# Minibinder design against a Rhodospirillales haloacid dehalogenase

The starting design was a 73-residue minibinder that lay against its target, a haloacid dehalogenase from Rhodospirillales, mainly through its second and third helices. All structures and effects described here were computed from models of the interface, not measured.

Target sequence: MAAGRYDAVLCDLLTGLLNSWDLWDAAAGGEAPGRRWRMAYLRVTFAQPGPYVSYEDLVREAARQEDISEAAVQALFDGYGELRPWPGVAETLTAVQTRGMSVGVVTNCSVALGKKAVAGVGVDFDAVTIAETSGWYKPNPKAYAAGLAALGTTAERTLYVAGSPFDIAGAHKAGMDVFWHNQAGMAPGDGGAPVVMDARTFAPLLGFLN

Starting binder sequence: LLENLTEKEKEFLRAMQEAHEEGKLAKIFDIADDWLDEEEDPEEKRTLAQLFGYFAEALMRYQEEGEPVNMLN

In silico complex, binder last:
């Protein structure tokens, strides 16, 4: 029941469209150290109250805090060009564009790594908004505003595709309805930010937009 | 960092904790945005941001594993 409601779809990249978690775990030598590293990365990123600080610096600071080697950090960065989308992502987003909707990205990343990751999705995005370029990390409202401005749309007319719970809350606060690509099957928590759809796979996005 | 918190810093954590217990995830972000925007002392702003970072990590563990969020114990 969403036909004609949206002019645009704005997507998270590194968890919403791509499976980046496996790359962190592989680079760190296992799920346990990879998870500690990813959690520390989120912690240090959310601890940035001001404008953009180098993505690579935040990744390295998290690594230092969790005793992750510089070799692992380099392996992570070297692997960004090998990131692959979740099943159905490229086909679904291309079909959304064929229906006349704009499709964009808002991603917490550097330009250097973000461009590599975007290329791996296999979609000719109408806009790609990277934290290094916009000057702001999500969940800061300025990050979402930059993505909306780049697509030339309003929050009320845009569906956000989220990967992680914090991105749900940030996008919802920015005024967007949220489609949660909940591949991992996480619980939304009691009374968390509402989503218009909670889907384990990506293809339902296209049917939702009909 | 959680040792020797000022009363102001404890109030910040408590406000986010109460919002979490009410299930109001977006309110947690409102609290963090408001407190960080109002704080003019760079050192205290950095401390509040670090506290938010740790709170966010605790929330992720709650979402993934069900581990209760309790920053003040």

On the binder's helix 2, L25 and F29 rested against target A169, while D30 and D33 formed salt bridges with target K173. Helix 3 ran across a hydrophobic patch made of target M39, L42, F46 and F166. Binder E57 paired with target R43, and binder E64 and E65 with target R35.

Each variant was compared with its parent, the best design up to that point.

## 1. A56V

A56V left the ranking about where it was. Alanine and valine at this helix 3 position both touched target F46 and F166, so the slightly larger side chain fitted without apparent benefit. The parent was kept.

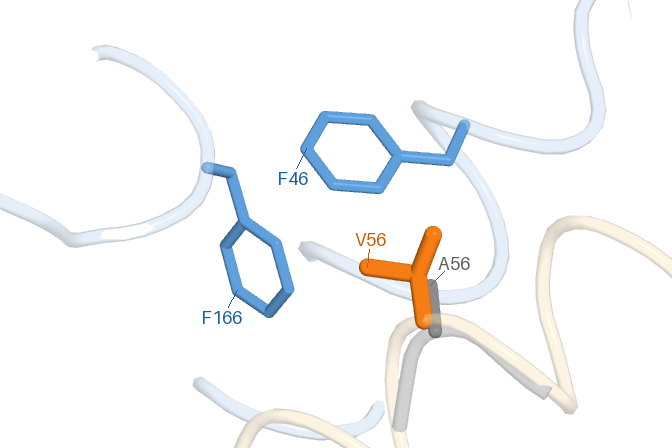
A56V beside target F46 and F166, with the old side chain in gray, the new one in orange and target residues in blue. Throughout, dashed lines are the polar contacts of just the one model drawn; the description keeps to bonds found in a majority of the models.

## 2. E57Q

Predicted binding was essentially unchanged by E57Q, and the parent stayed. The helix 3 glutamate had lain against target M39 and formed a salt bridge with target R43. The glutamine could not be placed reliably, leaving its contacts uncertain.

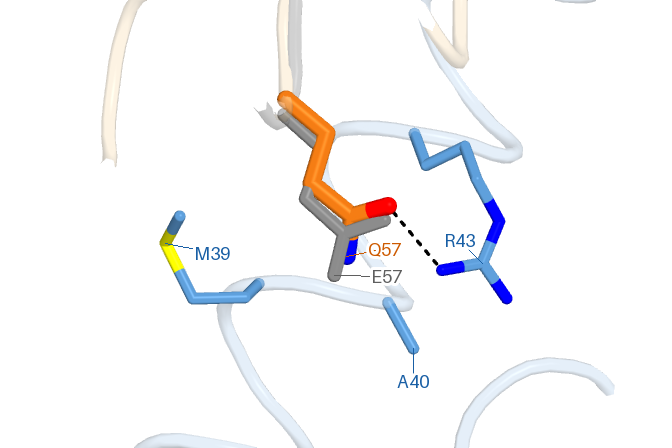
E57Q with target M39, A40 and R43.

## 3. A49V

The A49V variant ranked lower and was dropped. The alanine, on helix 3, had sat against target A47 and P49. Valine's position was uncertain, but its branched side chain may have been awkward in so close a fit.

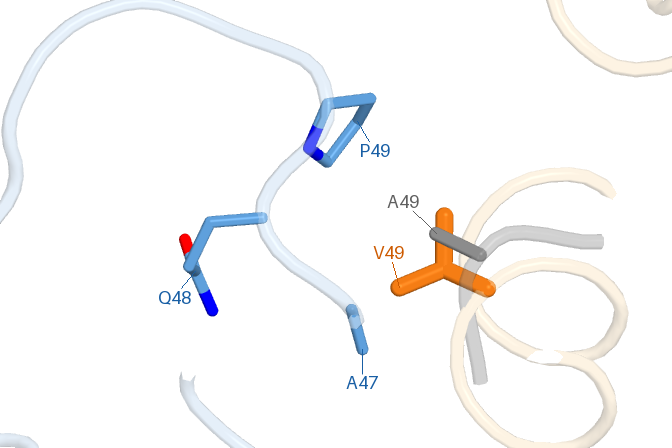
A49V with target A47, Q48 and P49.

## 4. E65D

E65D gave a predicted gain and became the parent. In the loop after helix 3, aspartate kept the salt bridge to target R35 but lost glutamate's additional packing there. Binder R61 also came near R35, a pairing of like charges. These contacts did not explain the gain, though a shorter side chain may lose less freedom on forming the bridge.

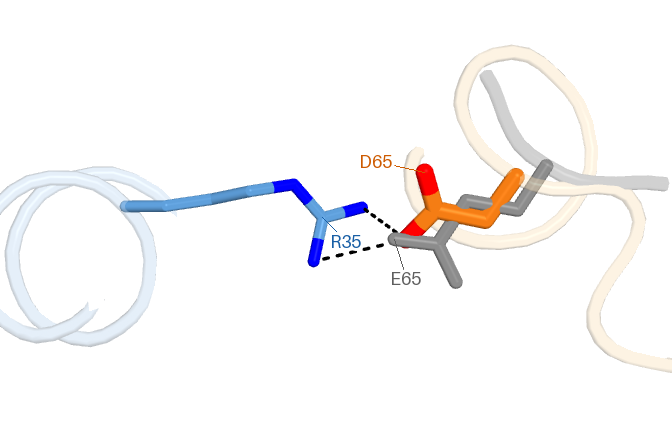
E65D with target R35.

## 5. Y62F

Y62F made no appreciable difference and was not kept. The helix 3 tyrosine had only grazed target G189 and D190, and phenylalanine made no consistent target contact, suggesting that the hydroxyl contributed little.

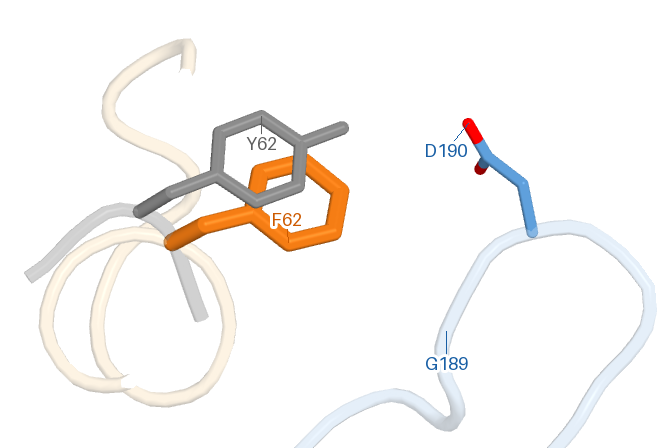
Y62F with target G189 and D190.

## 6. L25E

With L25E, the binder was predicted to bind more weakly, so leucine stayed. It had nestled against target P165 and A169, whereas glutamate merely brushed A169 and G192. Binder R61 also lost contact with target M39. A charged group was probably a poor substitute on this nonpolar surface.

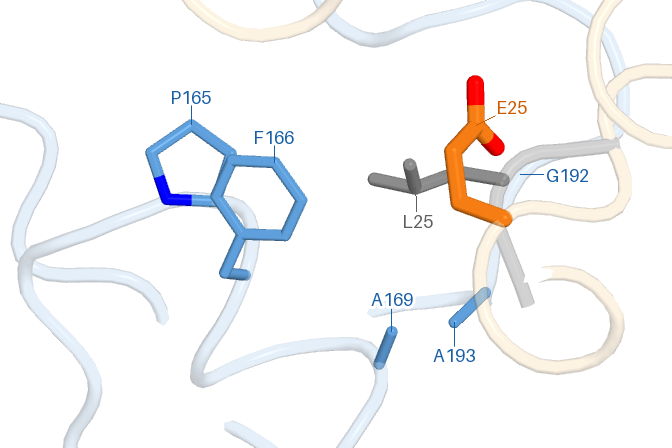
L25E with target P165, F166, A169 and G192.

## 7. M60Q

M60Q ranked higher and was carried forward. Glutamine lay against the same target residues as methionine had, M39, L42 and F166, and binder F29 gained contact with target F46. A subtle repacking may have helped, but the contacts gave no clear reason why a polar amide suited this hydrophobic site.

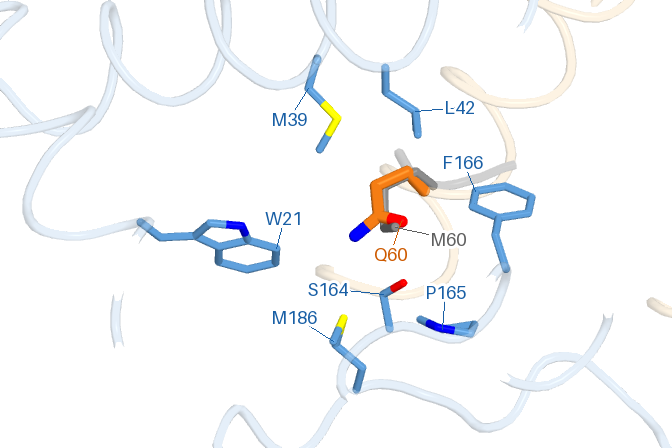
M60Q with target M39, L42, F166 and nearby residues.

## 8. R61Y

R61Y brought a predicted loss and was discarded. The helix 3 arginine had touched target M39 while sitting near the positively charged target R35. Tyrosine removed that apparent repulsion and contacted both residues, so the contacts alone did not account for the result.

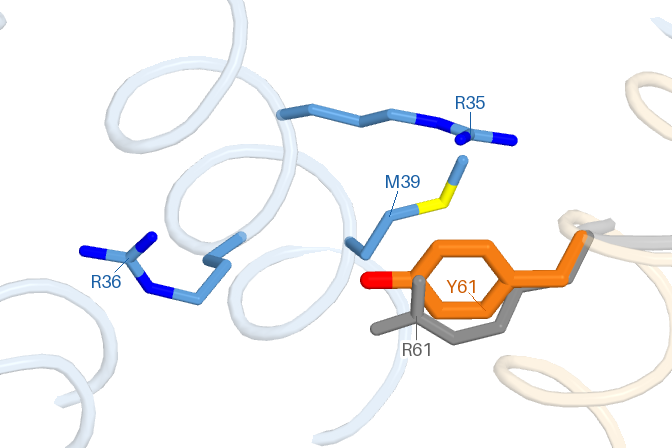
R61Y with target R35, R36 and M39.

## 9. A26S and Q63M

Together, A26S and Q63M were predicted to tighten binding, and both entered the parent. On helix 2, alanine had skimmed target A169, and serine made similarly faint contact with A169, H172 and P194. On helix 3, methionine retained glutamine's contact with target P165 and the backbone hydrogen bond to target A187. A nonpolar side chain may suit the proline ring better, but neither mutation was tested alone.

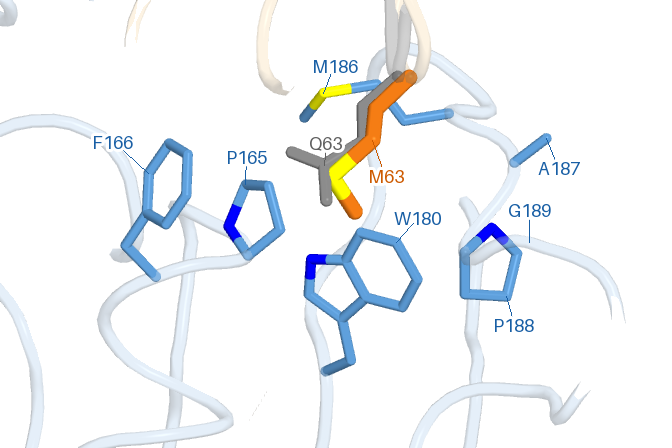
Q63M with target P165, A187 and nearby residues.

## 10. D30T

The ranking fell with D30T, and the parent was retained. Aspartate had formed a salt bridge with target K173, which the neutral threonine hardly reached. Binder L25 also lost target F166, binder F29 lost target F46, and binder E64 lost a salt bridge to target R38. The charge pair may therefore have helped seat the wider interface.

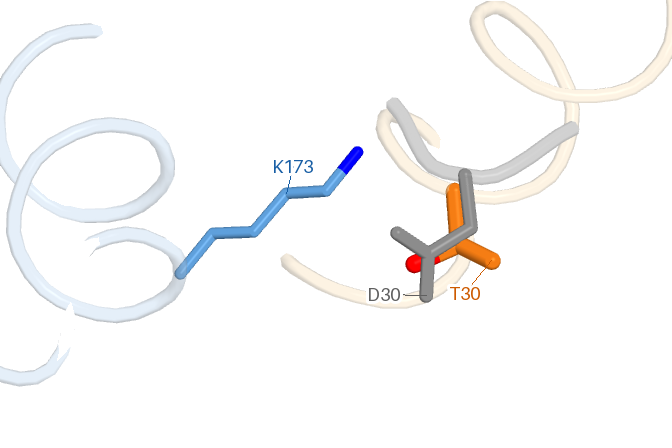
D30T with target K173.

## 11. E57Q

On the current parent, E57Q again ranked about level and was not adopted. This time glutamine lay against target M39 and R43, with a hydrogen bond to R43 replacing the salt bridge. Binder E64 gained contact with M39. A neutral polar partner thus seemed sufficient for this arginine.

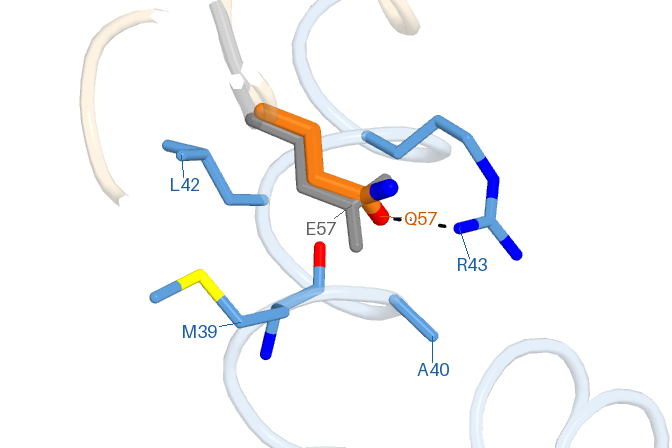
E57Q with target M39, A40, L42 and R43.

## 12. A56M

A56M was predicted to bind more tightly and became the parent. Methionine touched target F46 and F166, as alanine had. Elsewhere, binder L25 gained contact with target D190, and binder A49 lost target P49. Since valine had made no difference here, methionine's length and flexibility probably let it fit the aromatic rings more fully.

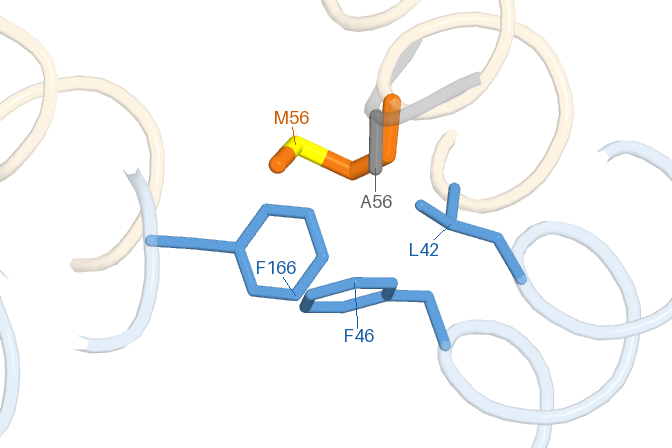
A56M with target L42, F46 and F166.

## 13. A49T

A49T caused a large predicted loss and was rejected. Alanine had touched target A47, while threonine reached both A47 and P49, and binder L25 gained target P165. The added contacts did not explain the drop. Threonine and valine both branch next to the backbone, however, which could crowd this site or strain the helix.

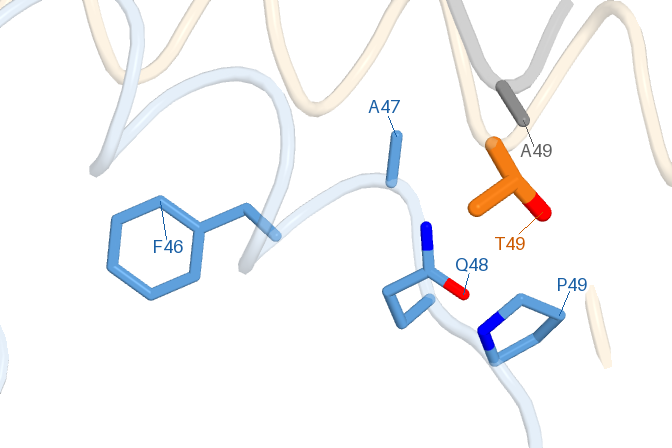
A49T with target F46, A47, Q48 and P49.

## 14. M56V and E64K

The variant combining M56V and E64K ranked far lower, and neither mutation was kept. Valine retained methionine's contacts with target F46 and F166 and added L42, while binder L25 lost target D190. At the end of helix 3, lysine still touched target M186 but could not form glutamate's salt bridge with target R35. Both the charge reversal and the shorter side chain at position 56 could have contributed, and their effects were not separated.

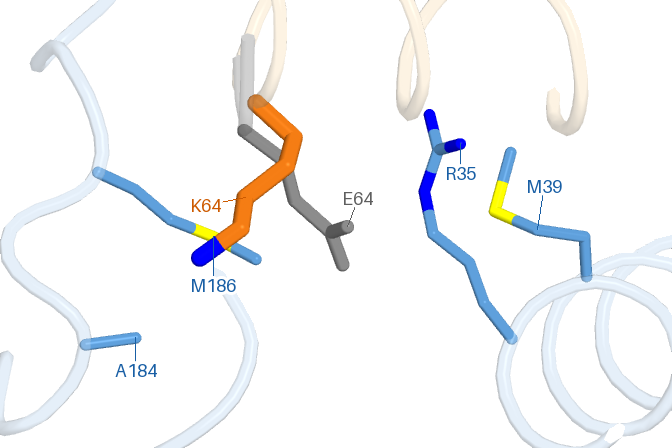
E64K with target R35, M39, A184 and M186.

## 15. M63F

M63F produced a predicted gain and was adopted. Methionine had touched target P165 and G189. Phenylalanine kept P165, gave up G189 and added target F166 and M186, with the backbone hydrogen bond to A187 intact. Binder L25 also regained P165. The broad ring probably covered this nonpolar surface more effectively.

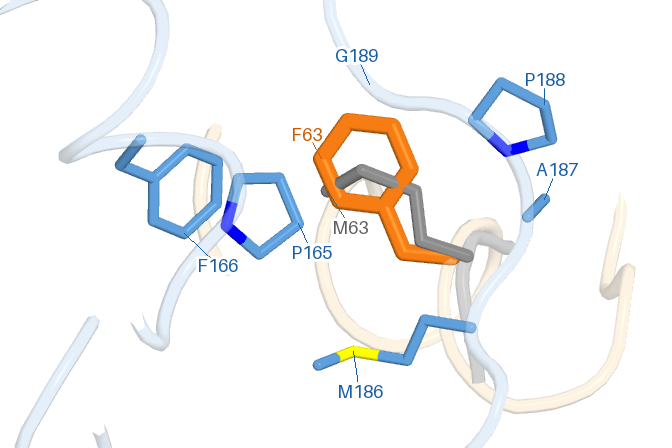
M63F with target P165, F166, M186, A187 and G189.

## The resulting design

The M63F variant was the best overall. It carried A26S, A56M, M60Q, Q63F and E65D relative to the start, ranked far higher, and had a confidently predicted interface.

Final binder sequence: LLENLTEKEKEFLRAMQEAHEEGKLSKIFDIADDWLDEEEDPEEKRTLAQLFGYFMEALQRYFEDGEPVNMLN

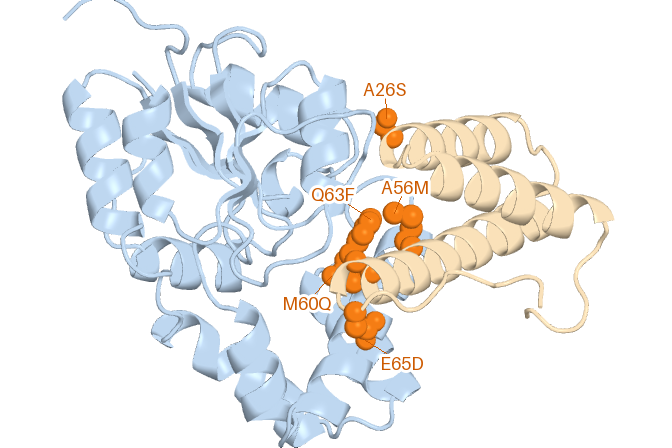
The final complex, with the target in pale blue, the binder in pale orange and side chains that differ from the start as orange spheres.

## What the target wants from a binder

The predictions favored close packing around target F166 and its neighbors F46, P165 and A169. Binder L25, F29, F52, M56, L59 and F63 covered this surface, with leucine preferred over glutamate at 25, a long, flexible side chain at 56 and an aromatic ring at 63. Position 60 was an exception to the nonpolar pattern, favoring glutamine over methionine.

Around that core, the predictions favored acidic partners for the target's basic residues: binder D30 and D33 for K173, E64 for R35 and R38, and D65 for R35. Position 57 accepted glutamate or glutamine against target R43, and position 62 accepted tyrosine or phenylalanine.

The changes to avoid were a branched side chain in place of binder A49, a negative charge at 25, loss of the acid at 30 and tyrosine in place of R61. Lysine at 64 was also suspect, although it was tested only alongside M56V.